The target is a ferredoxin from Bacillales: MSEFILVSTTERYRTVTDNPNLEKVADYEYYFFGKKKTTFSICRIKSQDARIVIQGVSEIFADNSIPLKVFPKFETTAEIEKEIYELDQDEESKILKV

The starting binder is a nanobody of 119 residues: ELQLVESGGGLVQAGGSLTVSCAASGDISSIYRMGWSRQAPGKERELVAEIKRDGTTNYADTVKGRFTISRDNAKNTLYLQMNSLKPEDTAMYYCAALVLVNYILGWHWGQGTQVTVSG

Predicted complex (target, then binder):
């Protein structure tokens, strides 16, 4: 019954992962020209009826609440990790596992 | 906010050449990967070519040696040069980008540009 989703945090928004309906299992940082642009988080689903909370980083970026149902589901973390590591292309585009 | 607009499609004779273009506008900094896909009538959409940020390219076996993907970063434009065209290359050609849209990472396509190869 383990299903996984990929969520993200950028300079514009943060995805709340300290949610009782999710278990964060890994973090990956994406760097573009030495600057962290995105943190990708792999989360295991603990409740199918969860909503994913998005917080704007500042007053000009909107908060949101997204139904879990719209997120692509993965059966394994390896499937997600494969997609994440395809972003690691060169010195200018790097993935770092945290 | 990201927009992908394809152009350059048309009718061409077998053996001929054609270049299709994709203009990217809006939040282009959110694009992680770009490429070209195509869909022939009654067929599944397939990835044809991709170009990575370091300029490295990858092609489907069916087009390798005949198609060339390239990018003009100054114009935010992606190109697909198609040579030695065959009737089986007839398809709607879509510019594709791997992006975050509505907080979800996924592949997104423009409206497409039709390429028709007559024998």
């Amino acid at each position: 019954m383990s299903e996984f989703i990929l969520v993200s945090t950028t300079e514009r928004y943060r995805t709340v992962t300290d949610n009782p309906n999710l278990e964060k299992v890994a973090d990956y940082e994406y760097y573009f020209f030495g600057k962290k642009k995105t943190t990708f988080s792999i989360c295991r689903i603990k409740s199918q009826d969860a909503r994913i909370v998005i917080q704007g980083v500042s007053e000009i970026f909107a908060d949101n609440s997204i139904p879990l149902k719209v997120f692509p589901k993965f059966e394994t973390t390896a499937e997600i990790e494969k997609e994440i590591y395809e972003l690691d292309q060169d010195e200018e585009s790097k993935i770092l596992k945290v | 906010e990201l927009q992908l607009v394809e152009s350059g499609g048309g009718l061409v004779q077998a053996g001929g050449s054609l270049t299709v273009s994709c203009a990217a506008s809006g939040d282009i900094s959110s694009i992680y990967r770009m490429g070209w896909s195509r869909q022939a009538p009654g067929k599944e959409r397939e990835l044809v070519a991709e170009i990575k940020r370091d300029g490295t390219t990858n092609y489907a076996d069916t087009v390798k040696g005949r198609f060339t993907i390239s990018r003009d970063n100054a114009k935010n434009t992606l190109y697909l040069q198609m040579n030695s065209l065959k009737p089986e290359d007839t398809a709607m050609y879509y510019c594709a980008a791997l992006v975050l849209v509505n907080y979800i990472l996924g592949w997104h396509w423009g409206q497409g540009t039709q390429v028709t190869v007559s024998g």

The site combines a largely nonpolar patch, formed by strands and nearby helices, with an acidic loop carrying the target's Asp90 and Glu92. From the binder's CDR3, Leu100, Tyr103 and Leu105 rest on the strands, while Ile104 lies against the target's Val70, Phe71 and Pro72. CDR1 sets Tyr32 beside the target's Tyr30 and Leu87, and CDR2 faces the acidic loop. Numbering runs sequentially along each chain and follows no antibody scheme. Every structure and every change in binding described here is computed, not measured.

Q: In the first round, is binding impaired by L100F?

A: Yes, it is predicted to be severely impaired. The binder's Leu100 rests against Ser8 on a target strand, and with phenylalanine there the nanobody has no reliable placement. A rigid ring may need more room than this spot offers. The starting sequence remains the working design.

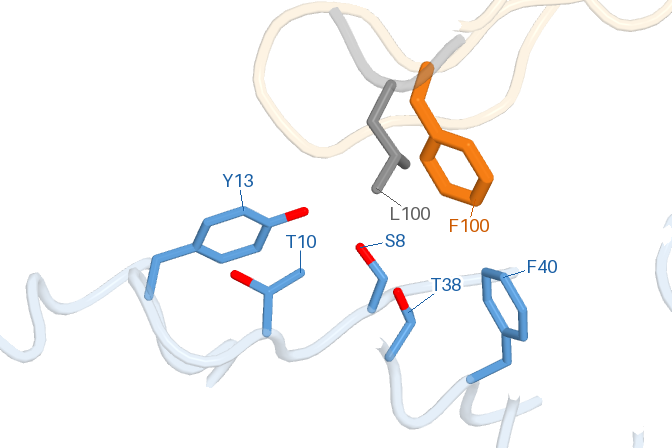
L100F near the target's Ser8, Tyr13 and Phe40, with the old side chain gray, the new one orange and target residues blue. Here and below, any dashes link polar atoms that lie close in one sampled model; some don't hold up in repeat predictions, and the text doesn't count them.

Q: What is your verdict on D27E: a help, a hindrance, or neither?

A: A major hindrance to predicted binding. Asp27 in CDR1 forms a salt bridge with the target's Arg12. Glutamate keeps the charge but carries it one carbon farther out, and no convincing complex emerges. Geometry may matter as much as charge, though this contact hardly explains so large a loss. Asp27 stays.

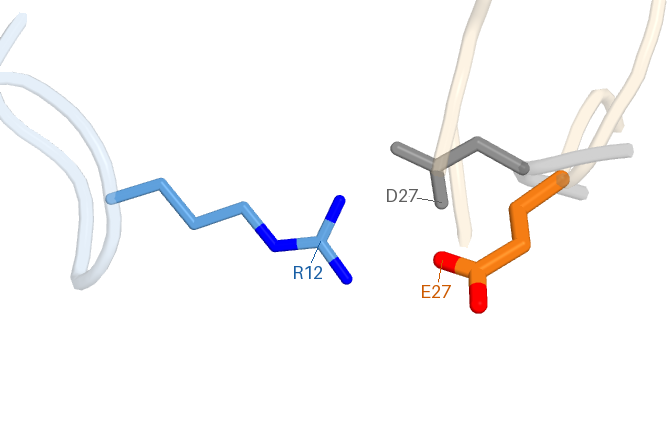
D27E beside the target's Arg12.

Q: Can you say whether D54S raises binding?

A: It does, in the prediction. Asp54 in CDR2 sits against the target's Asp90, acid against acid. Serine instead hydrogen-bonds to Asp90 and touches the target's Glu92, so it plausibly relieves repulsion. Elsewhere, the binder's Leu105 gains contact with the target's Leu6 and Glu83, while the binder's Arg53 loses its hydrogen bond to the target's Ser93. D54S joins the working design.

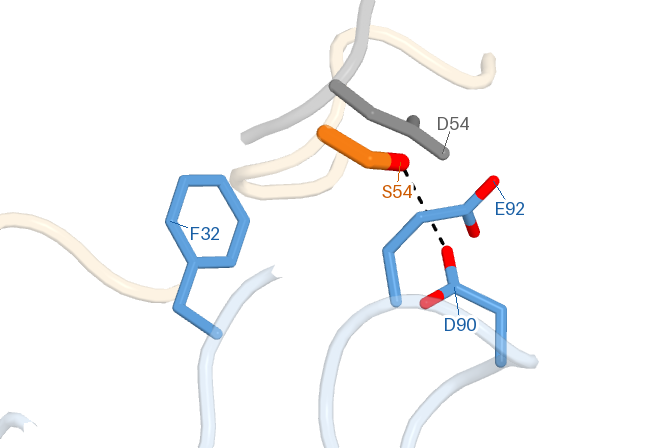
D54S near the target's Phe32, Asp90 and Glu92, with the old binder laid onto the new pose.

Q: How would you describe the impact of S54R on binding?

A: Negative, by the computed estimate. Arginine forms a salt bridge with the target's Glu92, but gives up serine's hydrogen bond to the target's Asp90, and the binder shifts. Opposite charge is apparently not enough: serine's advantage over both aspartate and arginine suggests that a small, neutral hydrogen-bonding group fits best. Ser54 stays.

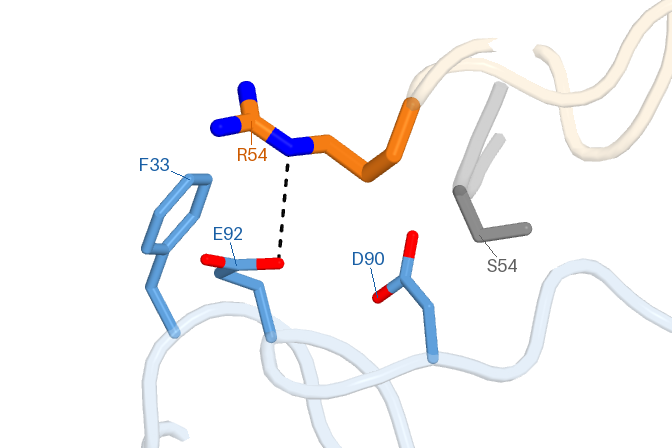
S54R near the target's Phe33, Asp90 and Glu92, with the old binder laid onto the new pose.

Q: Suppose you could order the S30G/L100Y variant. Should it bind better or worse than the working design?

A: Much worse; predicted binding drops sharply. Ser30 in CDR1 has no lasting contact with the target, whereas the binder's Leu100 lies on the target's Ser8. With both swapped, the binder cannot be placed with confidence. Glycine could loosen its loop and tyrosine could crowd the strand, but this round cannot separate them. Neither is kept.

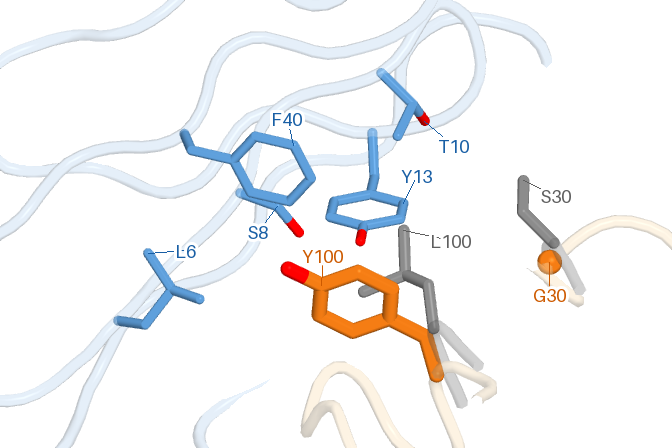
S30G/L100Y, with the target's Ser8, Tyr13 and Phe40.

Q: Does L100Q give better affinity than the working design has?

A: No, far poorer predicted affinity. Glutamine replaces leucine's packing with hydrogen bonds to the target's Ser8 and Tyr13, but other contacts go, including the backbone hydrogen bond between the binder's Tyr103 and the target's Ser8. An amide must shed water to enter an interface, and its new bonds may not repay that cost and the disturbance to CDR3. Leucine stays.

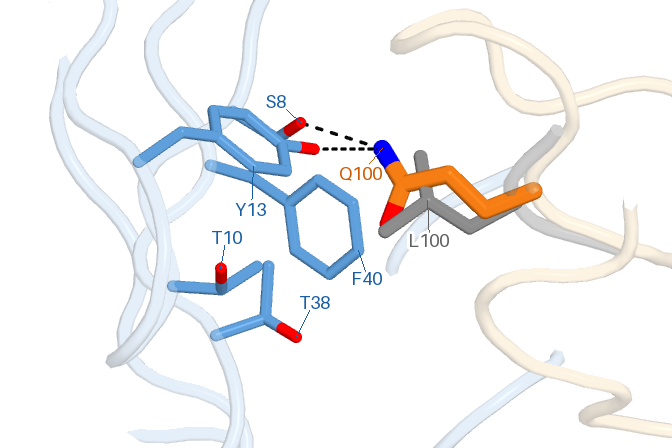
L100Q beside the target's Ser8, Thr10 and Tyr13.

Q: Is binding impaired by Y32L/R33P?

A: Yes, heavily, according to the prediction. In CDR1, Tyr32 lies against the target's Tyr30 and Leu87 and makes a backbone hydrogen bond with its Gln89, which the binder's Arg33 also touches. The variant finds no dependable binding arrangement. Leucine removes the ring and proline restricts the backbone, so either could be responsible. Both are dropped.

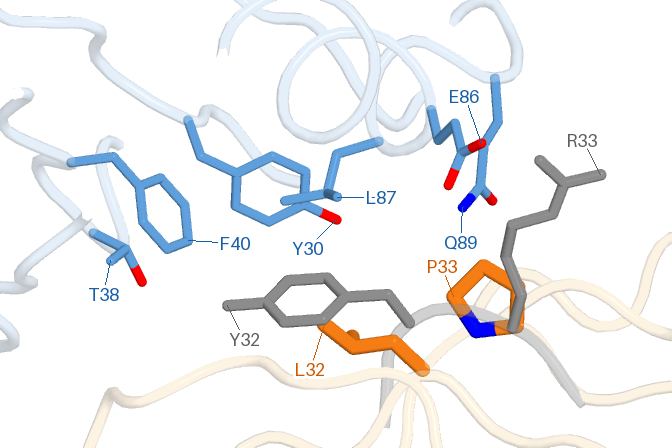
Y32L/R33P laid onto the earlier pose, near the target's Tyr30, Leu87 and Gln89.

Q: And your verdict on L100Y alone: help, hindrance, or neither?

A: A severe hindrance, as modelled. Leucine's fit against the target's Ser8 gives way to a complex too uncertain to interpret. Tyrosine is thus enough to cause a large loss without S30G, whose own effect remains unknown. The working design is unchanged.

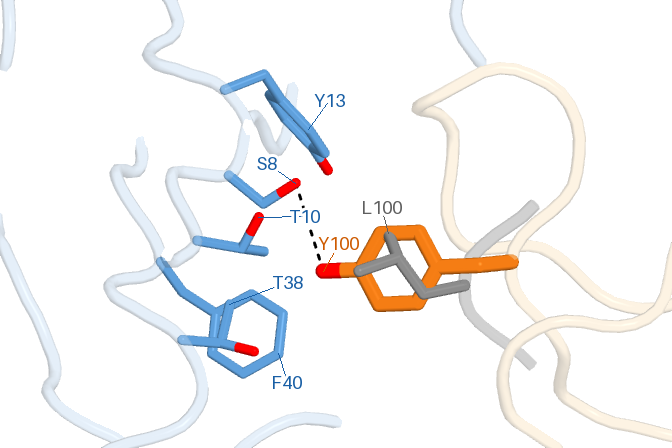
L100Y near the target's Ser8, Thr38 and Phe40.

Q: Would you say L100F raises binding, now that the binder carries Ser54?

A: It doesn't; it greatly lowers predicted binding. Once again, replacing the leucine that rests on the target's Ser8 leaves no credible placement. The gain in CDR2 does not seem to offset a ring at this CDR3 position, so Leu100 remains.

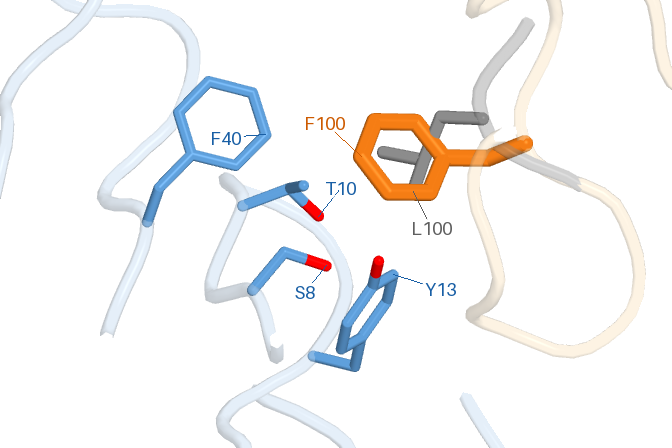
L100F near the target's Ser8, Thr10, Tyr13 and Phe40.

Q: How would you describe the impact of Y32T?

A: Strongly negative, in the prediction. The binder adopts a different pose, with Thr32 against the target's Glu86 and Leu87, and without tyrosine's contacts to the target's Tyr30 and Gln89. Threonine keeps a hydroxyl but is probably too short to span strand and helix as the ring does. Tyr32 stays.

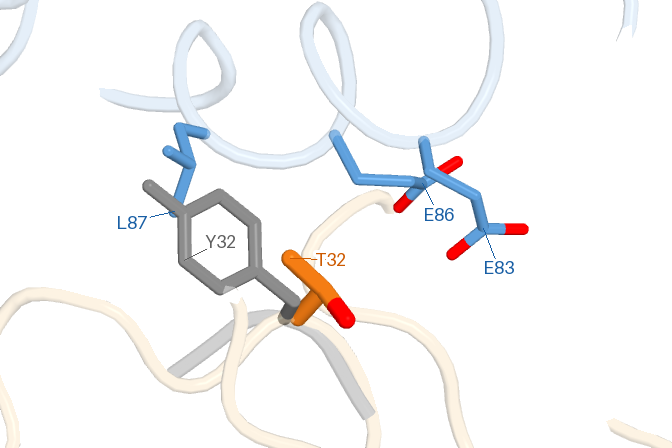
Y32T near the target's Glu83, Glu86 and Leu87, with the old binder laid onto the new pose.

Q: If you ordered Y32F/R33E, would you expect better or worse binding than the working design's?

A: Far worse; computed binding falls steeply. These CDR1 positions otherwise meet the target's Tyr30, Leu87 and Gln89, but the variant has no trustworthy pose. Phenylalanine lacks tyrosine's hydroxyl, and glutamate brings negative charge toward an acidic stretch of the target. The blame cannot be divided, and neither swap goes forward.

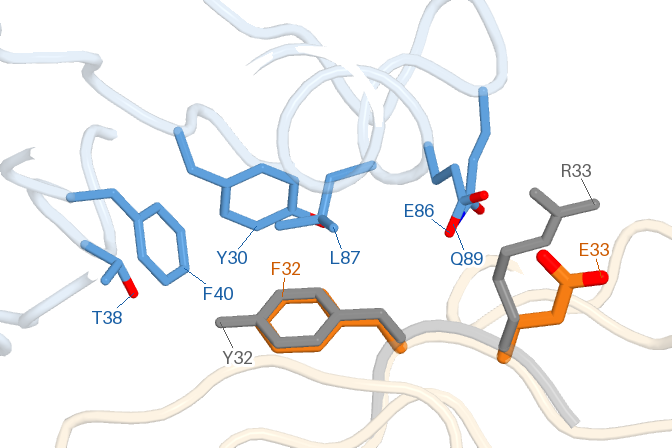
Y32F/R33E laid onto the earlier pose, near the target's Tyr30, Glu86 and Gln89.

Q: Does Y103L give the binder better affinity?

A: No, its modelled affinity is much poorer. Tyr103 in CDR3 nestles among the target's Tyr13, Ile54, Asn64 and Ile66, with a backbone hydrogen bond to its Ser8. With leucine, the binder's position becomes uncertain. Hydrophobicity alone seems insufficient where a broad ring can cover several neighbours at once. Tyr103 is retained.

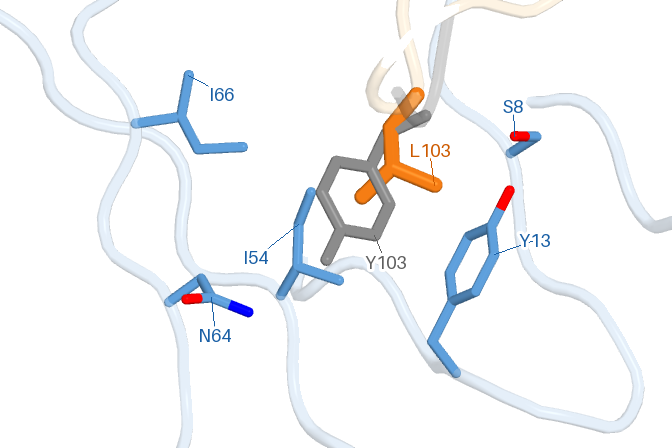
Y103L among the target's Tyr13, Ile54, Asn64 and Ile66.

Q: Is binding impaired by R33S/Y103D?

A: Yes, the predicted damage is large. The binder loses the arginine that touches the target's Gln89 and the ring that covers the target's Ile54 and Ile66, and no clear complex results. Putting aspartate among nonpolar side chains is likely costly, although this round isolates neither swap. Both are set aside.

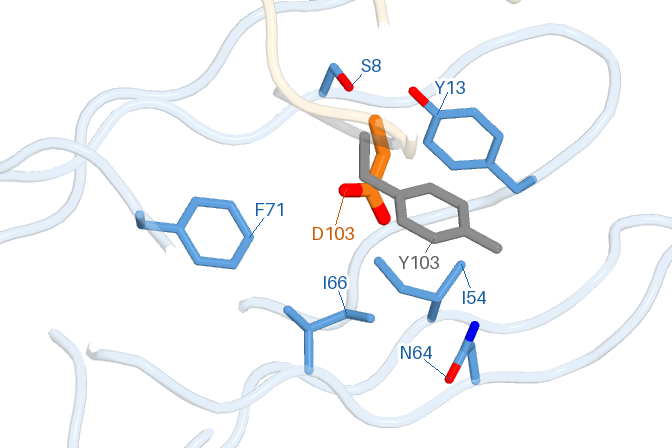
Y103D near the target's Tyr13, Ile54 and Ile66, with the variant laid onto the earlier pose.

Q: What verdict would you give I31F: a help, a hindrance, or neither?

A: A help to predicted binding. Neither isoleucine nor phenylalanine at this CDR1 position keeps steady contact with the target, so direct contacts do not explain the gain. Next door, however, the binder's Tyr32 now meets the target's Phe40, and the binder's Arg33 trades contact with the target's Gln89 for a hydrogen bond to the backbone of its Leu87. The ring may alter how the loop sits. I31F joins D54S in the working design.

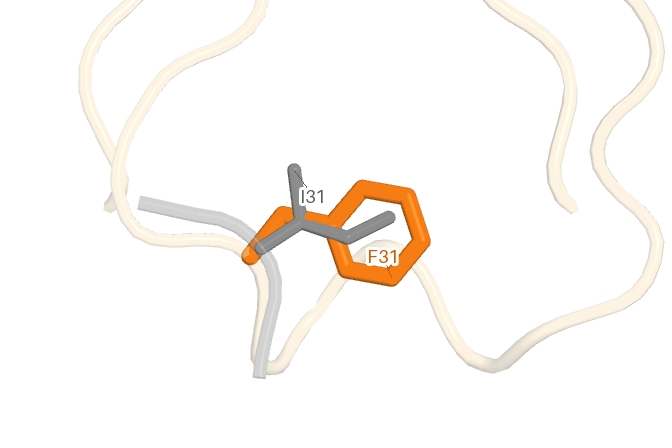
I31F, with no target residue close enough to be drawn.

Q: Can you say whether Y103M raises binding?

A: It doesn't; computed binding is far lower. In the working design, Tyr103 lies among the target's Tyr13, Ile54 and Ile66 and now also hydrogen-bonds to its Asn64. Methionine yields no reliable pose. It is long and flexible but, like leucine, offers neither a flat ring nor a hydroxyl, which may be why it cannot substitute. Tyrosine stays.

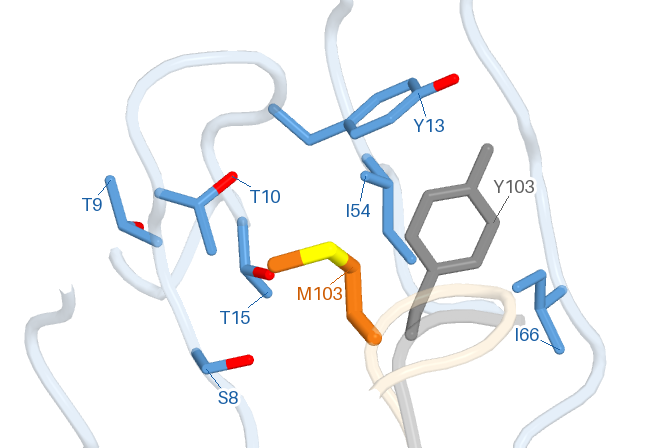
Y103M near the target's Ser8, Tyr13, Ile54 and Ile66.

Q: How would you describe the impact of T56N/V99A?

A: Positive, as computed. In CDR2, Asn56 hydrogen-bonds to the target's Asp90 just as threonine does. In CDR3, neither valine nor alanine at position 99 holds a contact with the target. The target's Phe40 now touches the binder's Leu100 and no longer the binder's Tyr32. These changes do not clearly explain the gain, and neither swap can take sole credit. Both enter the working design.

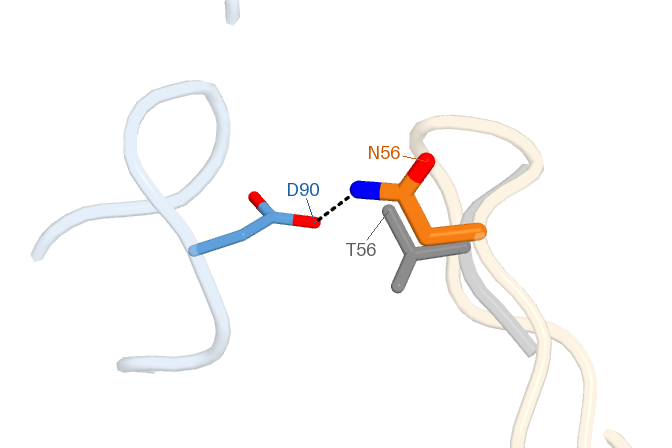
T56N beside the target's Asp90.

Q: Imagine ordering the Y32N variant. Should it bind better or worse than the working design?

A: Much worse, by the prediction. The binder's Tyr32 lies against the target's Tyr30 and Leu87 and hydrogen-bonds to its Thr38. Asparagine bonds instead to the target's Glu83, the pose shifts, and CDR2 loses hydrogen bonds to the target's Gln89 and Asp90. As with threonine, a short polar side chain seems unable to hold the binder in place. Tyr32 remains.

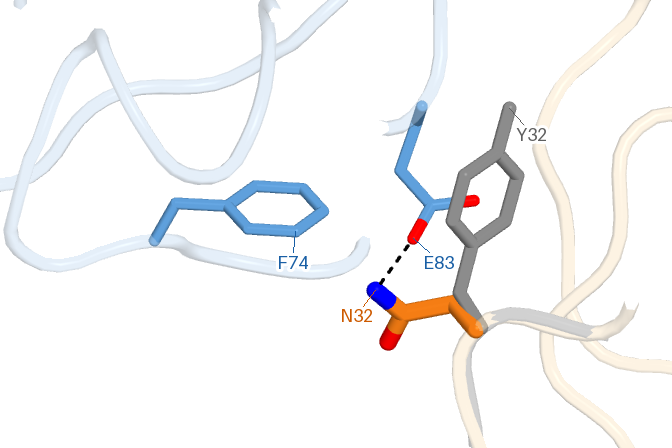
Y32N near the target's Phe74 and Glu83, with the old binder laid onto the new pose.

Q: With Ala99 beside it, does L100Y give better affinity than the working design has?

A: No, predicted affinity is far poorer. This time tyrosine can be placed, touching and hydrogen-bonding to the target's Ser8, but it lacks leucine's contact with the target's Phe40. The binder's Leu105 also leaves the target's Leu6 and Leu87, and the binder's Trp107 loses its hydrogen bond to the target's Glu86. The ring seems to fit only at the expense of the rest of CDR3, and the swap is not kept.

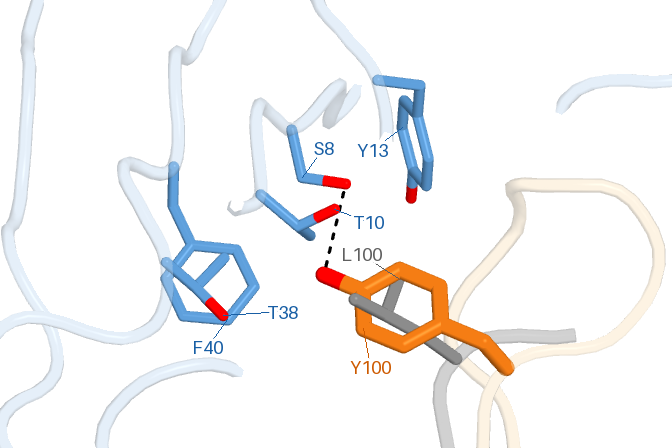
L100Y beside the target's Ser8, Tyr13 and Phe40.

The best design overall carries I31F/D54S/T56N/V99A. Its interface is confidently modelled, and it is predicted to bind far better than the start. Its sequence is: ELQLVESGGGLVQAGGSLTVSCAASGDISSFYRMGWSRQAPGKERELVAEIKRSGNTNYADTVKGRFTISRDNAKNTLYLQMNSLKPEDTAMYYCAALALVNYILGWHWGQGTQVTVSG

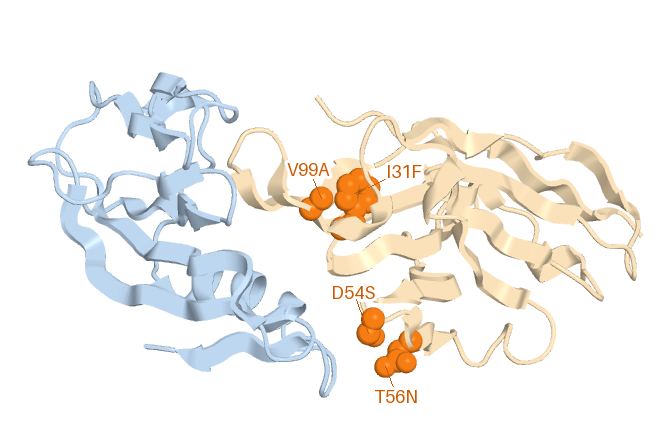
The whole final complex, with the target pale blue, the binder pale orange and the side chains changed by I31F/D54S/T56N/V99A as orange spheres.

So what does this target want from a binder? On its strands, the predictions favor a compact, nonpolar leucine at binder position 100 and a tyrosine at 103 covering the target's Tyr13, Ile54 and Ile66. The binder's Ile104 and Leu105 extend this nonpolar contact, though neither is varied here. In CDR1, they favor Tyr32 bridging strand and helix, with phenylalanine beside it at 31. They also prefer aspartate to glutamate at 27, although its salt bridge is not among the final contacts. Facing the acidic loop, they favor a small, neutral serine at binder position 54, while Asn56 and Ala99 are supported only as a pair.

The predictions argue against phenylalanine, tyrosine or glutamine at 100, nonaromatic replacements at 103, short polar side chains at 32, and aspartate or arginine at 54. They also advise judging a new hydrogen bond or salt bridge by what happens around it, since several variants gain one, lose existing contacts, and are predicted to bind worse.